# Designing a minibinder for a Phytophthora ubiquitin-like domain-containing protein

Our target is a ubiquitin-like domain-containing protein from Phytophthora.

Target sequence: MTRKWFQLVDEDGSPVTNVDIANADIEDVVALRKEVTKEYNDSFLAGIAPSDLTVFENGALTEALEEDASIESFGGSDNNALVVQVLAVEDQGQT

Starting minibinder: SAFLRRPERMLEEQLAVVDDPEKSPQERRLLRNSLEFLRRRIRRLAARERAAAGEEEREEIRRNAEAIERELSALAAQNAYFLFLIEQRRQ

This is the structural model for those sequences.
Amino acid sequence: MTRKWFQLVDEDGSPVTNVDIANADIEDVVALRKEVTKEYNDSFLAGIAPSDLTVFENGALTEALEEDASIESFGGSDNNALVVQVLAVEDQGQT
Amino acid sequence: SAFLRRPERMLEEQLAVVDDPEKSPQERRLLRNSLEFLRRRIRRLAARERAAAGEEEREEIRRNAEAIERELSALAAQNAYFLFLIEQRRQ
């Protein structure tokens, strides 16, 4: 079982939650999105689909991982957690 | 609407006491970020409710608002200082 650390961040990259751990075997970005949504769908991510999440290998937020990308090399500790970004604010820059 | 008033009030109450002196600057910043994110979520739900065309969408919005309310309750329960201040106001 490979444990993956992750942290939920907002559109600015600011932490929304503490670093957390996924307890399931997680091989790729698709699986991570589903597990993160499952953990927070009764709270921070209520009404947000896994496809609305963007995964980065770390906090640099430079290039999003493709959905079929392996995450085996990432998220091995709380010090280098995967970053999961949610764009939850649709009203910014609008009305 | 009635189901958005409670989470809005809870957000306002918790944001008013977010600067707990017993917490580190990092812990205070995180709690503020969490609450501000949830406030943006609630504002989005309010906008969707004003534009809602039917009962199915209104029911979904209500479920999402209730989930956010549960998270706000959990955040308050994890923070003894918030619980202490809230209890004082009820006296």

Every structure and outcome here is a computer prediction, and none comes from a laboratory measurement.

## 1. E71H/A74R

We begin with E71H/A74R, which ranks lower than the starting design. In the binder's third helix, His71 lies against the target's Ser43 and Phe44, as glutamate did. Arg74 forms a salt bridge to the target's Asp42, where alanine made no lasting contact. The contacts don't explain the drop, and the starting design remains the incumbent.

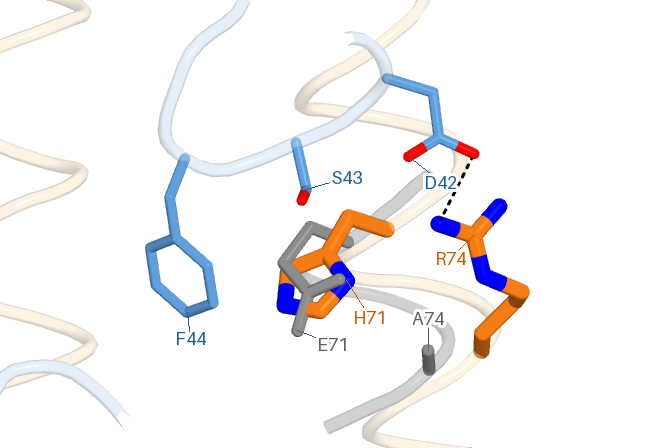
E71H/A74R near the target's Asp42, Ser43 and Phe44, with old side chains gray, new ones orange and target residues blue. In every panel, a dashed line is a polar contact in that particular model; the text goes by what most predictions agree on, which may be fewer bonds.

## 2. N33R/S34T

N33R/S34T ranks far lower. In the incumbent's second helix, Asn33 and Ser34 hydrogen-bond to the backbone of the target's Pro15 and Val16, respectively. The mutant cannot be placed reliably on the target. A long arginine or a branched threonine may spoil that close approach, but we can't say which.

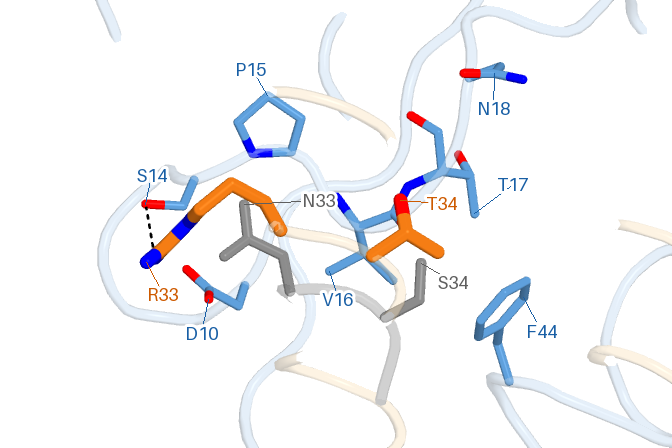
N33R/S34T beside the target's Asp10, Ser14 to Asn18, and Phe44.

## 3. E59R/A74R

With E59R/A74R, the design ranks higher. Binder position 59, in the third helix, has no stable hold on the target before or after, while Arg74 again pairs with the target's Asp42. Added positive charge plausibly suits this acidic target, though neither replacement is tested alone. We carry both forward in the new incumbent.

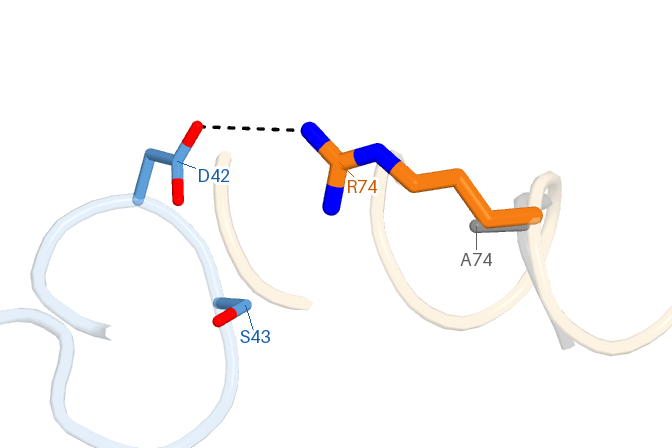
A74R with the target's Asp42 and Ser43.

## 4. E71H

Now take E71H by itself: it ranks lower than the incumbent. Histidine keeps glutamate's contacts with the target's Ser43 and Phe44, while the binder's Arg44 loses a salt bridge to the target's Glu11. Perhaps a ring fits here less well than a flexible chain, which could also account for the first mutant.

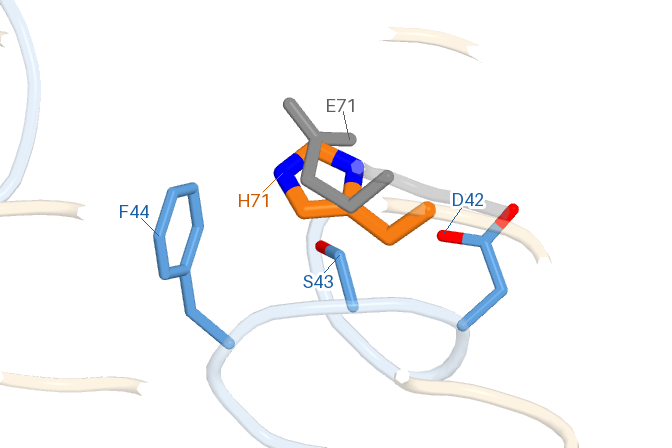
E71H next to the target's Asp42, Ser43 and Phe44.

## 5. R48Y

R48Y drops far down the ranking. The binder's Arg48, in the second helix, only grazes the target's Glu90 and Gln92, and tyrosine finds no regular partner. The binder's Arg44 also lets go of the target's Glu11 and Ala88. Losing a positive charge near acidic residues may matter, but such light contacts hardly explain so large a fall.

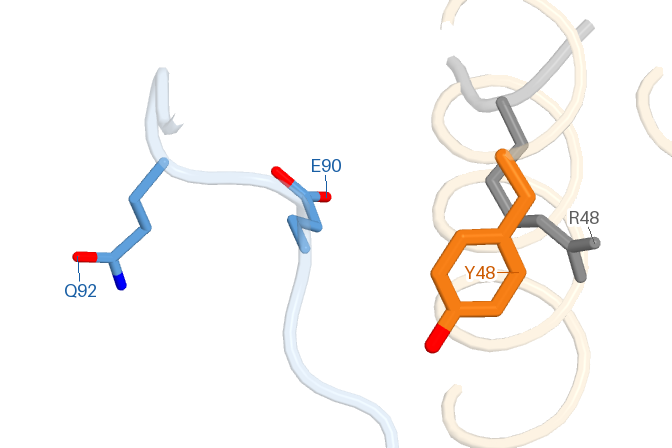
R48Y and the target's Glu90 and Gln92.

## 6. E60N

For E60N, the ranking is essentially unchanged. Neither glutamate nor asparagine at this third-helix position touches the target consistently, so removing the charge seems to matter little. We keep Glu60.

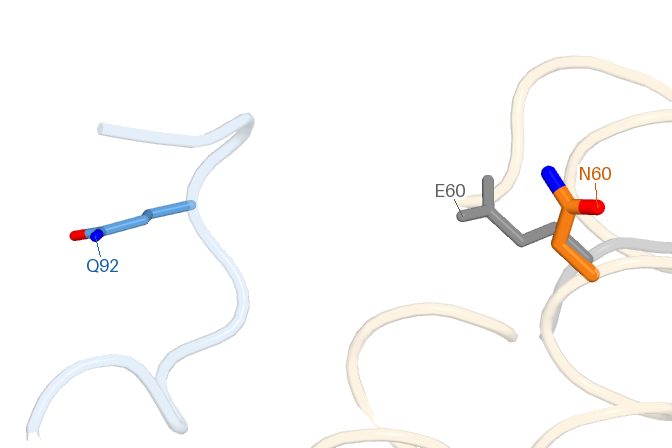
E60N shown with the target's Gln92.

## 7. L38F

L38F ranks much lower. The binder's Leu38, in the second helix, rests against the target's Phe44, and so does the new phenylalanine. Two aromatic rings can pair well, but the larger, stiffer side chain probably fits this spot poorly. Being hydrophobic is apparently not enough.

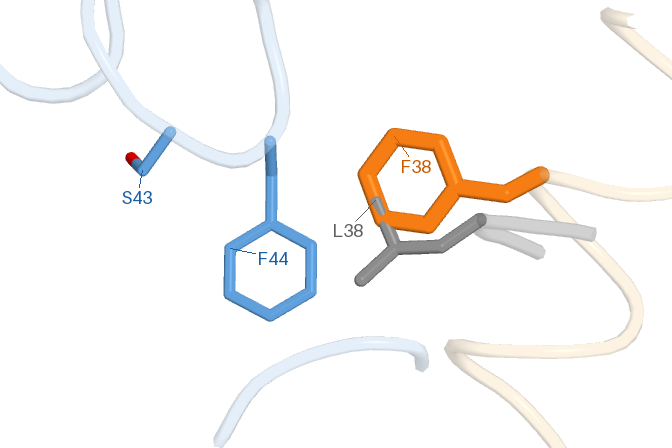
L38F beside the target's Ser43 and Phe44.

## 8. R41L/I68Q

The pair R41L/I68Q ranks far below the incumbent, and its position on the target becomes uncertain. The binder's Arg41 normally hydrogen-bonds to the backbone of the target's Phe44 and Ala46 and leans on Ile48. Binder Ile68 just brushes the target's Ser43. Leucine's side chain cannot donate hydrogen bonds, so I suspect R41L, although I68Q could also disturb the binder's own packing.

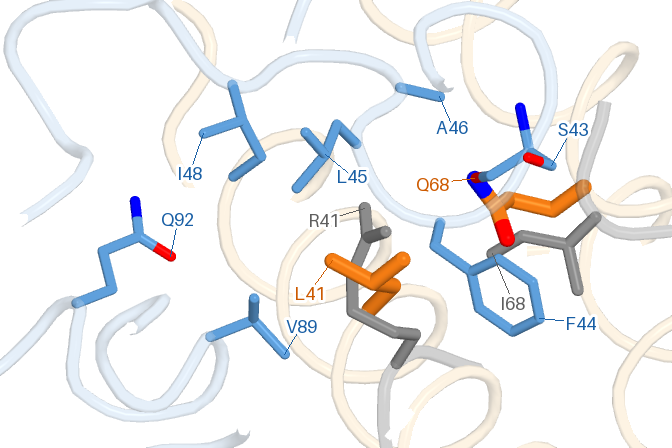
R41L/I68Q among the target's Ser43 to Ala46, Ile48, Val89 and Gln92.

## 9. F37Q/E71G

Next is F37Q/E71G, which ranks far lower. The incumbent's Phe37 covers a hydrophobic patch formed by the target's Val16, Phe44 and Val86, and its Glu71 meets Phe44 from the third helix. No dependable complex emerges for the mutant. Glutamine is polar, and glycine gives up a side chain and tends to loosen helices, so either could be responsible.

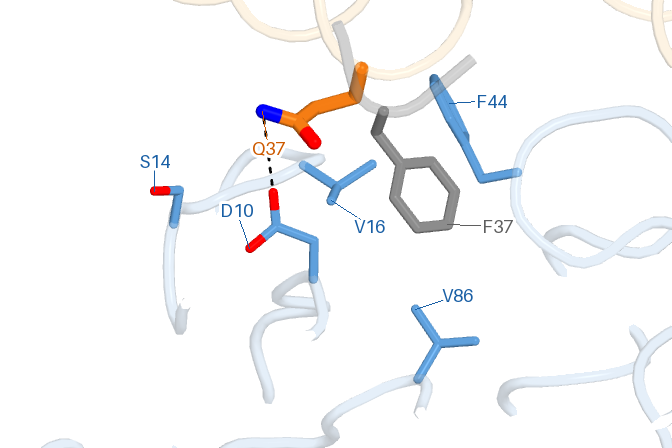
F37Q with the target's Asp10, Ser14, Val16, Phe44 and Val86.

## 10. A67S

A67S ranks about level with the incumbent. Serine sits against the target's Asp42 just as alanine does, suggesting that either small side chain suits this part of the third helix. Ala67 stays.

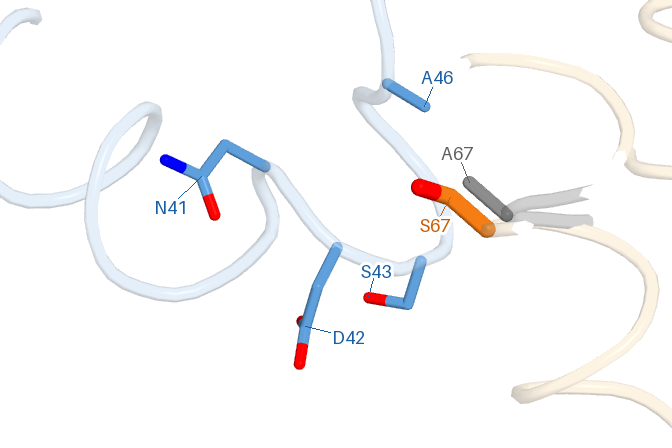
A67S near the target's Asn41, Asp42, Ser43 and Ala46.

## 11. L38I/E71V

Combine L38I/E71V and the design ranks far lower, with no trustworthy placement on the target. Both original binder residues touch the target's Phe44. Isoleucine and valine branch close to the backbone, which may distort the fit around that ring, though we can't separate their effects.

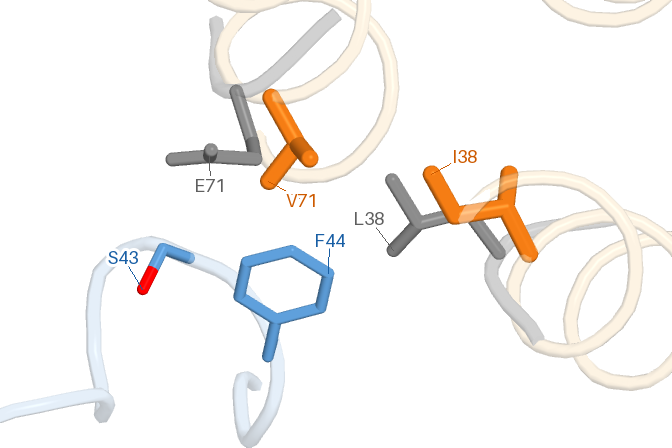
L38I/E71V by the target's Ser43 and Phe44.

## 12. L30H

L30H sends the design far lower in the ranking. The binder's Leu30, in the second helix, nestles against the target's Pro15, Thr17 and Asn18. With histidine, the prediction no longer settles on a convincing complex. This loop seems to prefer a pliable, nonpolar side chain to a polar ring.

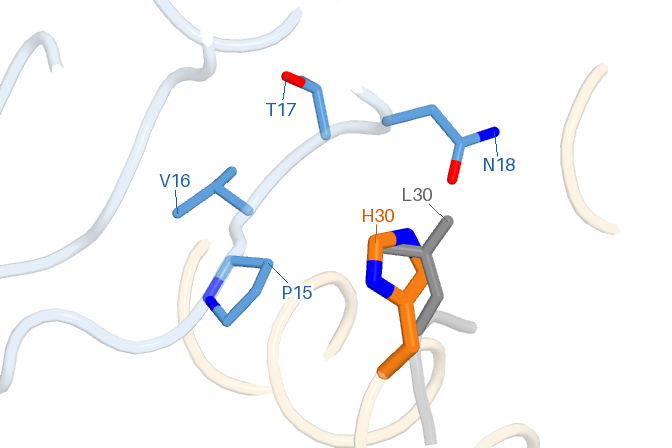
L30H alongside the target's Pro15, Val16, Thr17 and Asn18.

## 13. R44E

What about R44E? It ranks about the same. The binder's Arg44, in the second helix, forms a salt bridge with the target's Glu11 and touches Ala88, whereas glutamate only skims Ala88. Even a charge reversal is tolerated, so that bridge looks dispensable, and its loss is a weak explanation for earlier drops. We retain Arg44.

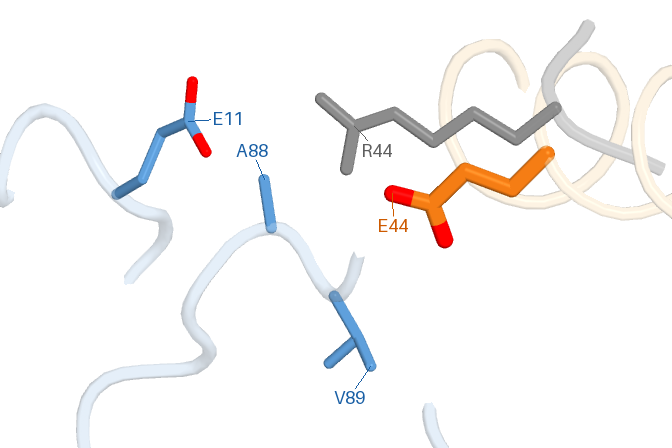
R44E with the target's Glu11, Ala88 and Val89.

## 14. F37W

The F37W mutant ranks much lower. Binder Trp37 keeps phenylalanine's contacts with the target's Val16, Phe44 and Val86, and also reaches Asp10, Ile48, Leu87 and Ala88. So touching more of the target need not help. The bigger ring may crowd the patch and shift its neighbors.

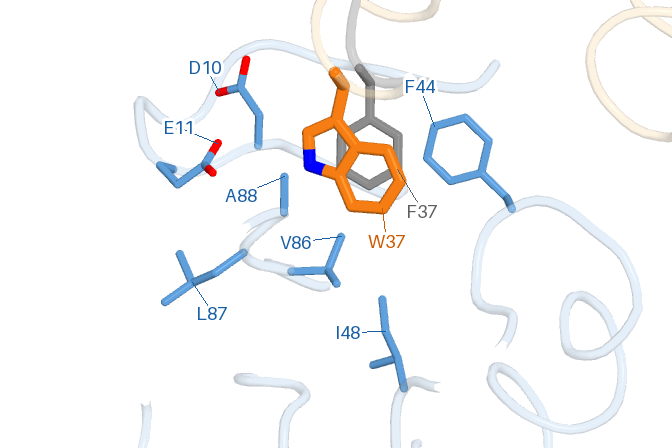
F37W amid the target's Asp10, Glu11, Phe44, Ile48 and Val86 to Ala88.

## 15. N64V

N64V ranks higher. In the binder's third helix, both asparagine and valine lie against the target's Ala46. The partner is the same, but a nonpolar side chain probably suits alanine's methyl group better than an amide does. The gain comes even as the binder's Arg44 loses its bridge to the target's Glu11. Val64 joins the incumbent.

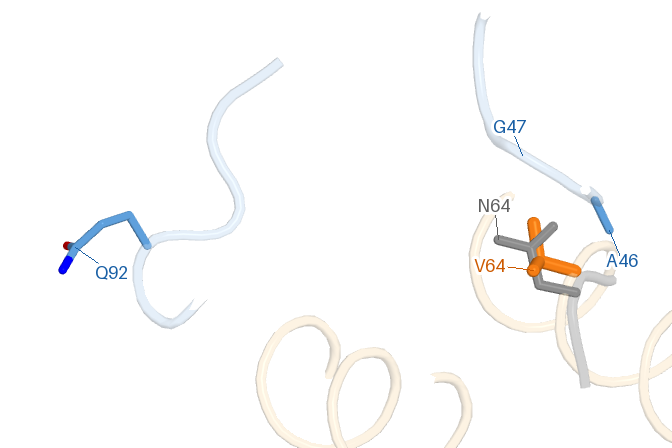
N64V near the target's Ala46, Gly47 and Gln92.

## 16. E71D

With E71D, the design ranks far lower. Aspartate preserves the charge and still touches the target's Ser43, but it no longer reaches Phe44. That points to side-chain length as an important feature of binder position 71.

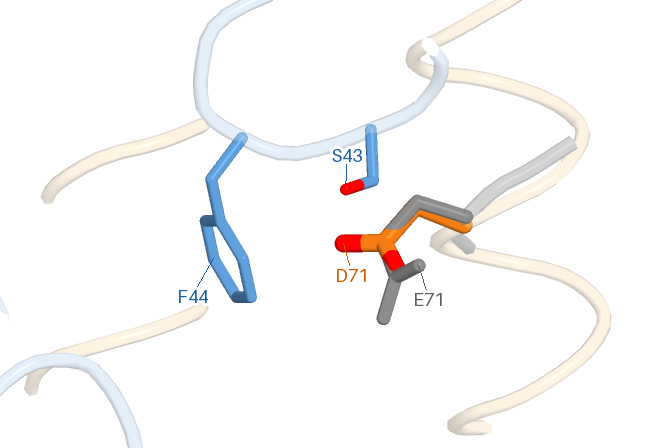
E71D beside the target's Ser43 and Phe44.

## 17. L30M/E71Q

L30M/E71Q holds roughly even in the ranking. Binder Met30 keeps the target's Pro15, Thr17 and Asn18, though not Val16, which leucine touches in this incumbent. Binder Gln71 matches glutamate's length and reaches the target's Ser43 and Phe44. Shape seems to count for more than charge there, although the replacements could offset each other. Neither is adopted.

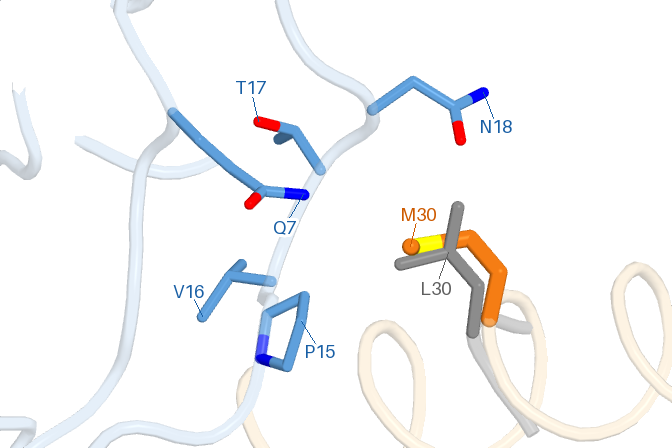
L30M with the target's Gln7 and Pro15 to Asn18.

## 18. R44K

R44K leaves the ranking much as it was. In this incumbent, the binder's Arg44 makes only glancing contact with the target's Ala88 and Glu90, and lysine does likewise with Ala88 and Val89. Like R44E, this suggests a forgiving position at the rim. The incumbent stands.

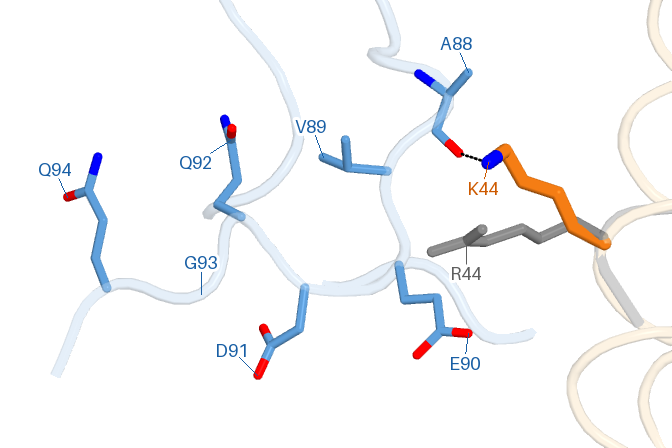
R44K along the target's Ala88 to Gln94.

## The best design and what this target wants

Our best design carries E59R/N64V/A74R. It ranks far higher than the start, and its interface is predicted with confidence.

Final sequence: SAFLRRPERMLEEQLAVVDDPEKSPQERRLLRNSLEFLRRRIRRLAARERAAAGEEERREIRRVAEAIERELSRLAAQNAYFLFLIEQRRQ

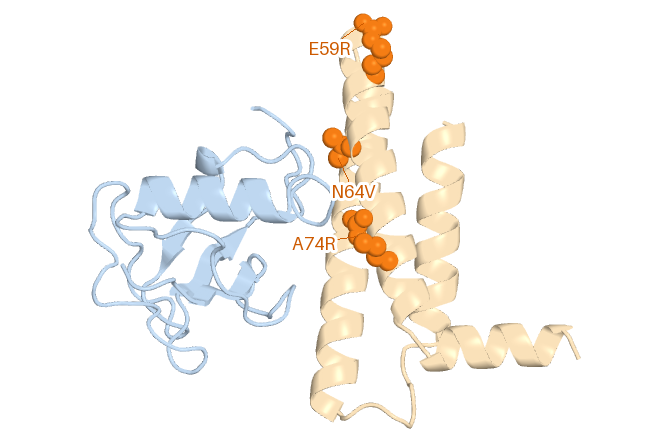
The whole final complex, with the target pale blue, the binder pale orange and side chains that differ from the start as orange spheres.

So what do the predictions favor? At the center, they favor a closely fitted surround for the target's Phe44: phenylalanine at binder position 37, leucine at 38, and a side chain of glutamate's length and flexibility at 71. Binder position 30 wants leucine, or perhaps methionine, against the loop from Pro15 to Asn18, and position 64 prefers valine to asparagine against the target's Ala46.

Around that center, the modelled interface uses hydrogen bonds from the binder's Asn33, Ser34 and Arg41 to the target's backbone. These look worth keeping, though each residue was replaced only in a double mutant. Arginines meet the target's acidic residues: binder Arg40 pairs with Asp10, Arg70 pairs with Asp42, and Arg74 now hydrogen-bonds to the backbone of Asp42. Binder positions 44, 60 and 67 tolerate the replacements tried.

The predictions argue against larger rings at binder positions 37 and 38, histidine at 30 or 71, a shorter side chain at 71, and tyrosine in place of Arg48. Above all, they favor side chains that fit the surface around the target's Phe44 over ones that merely touch more of it.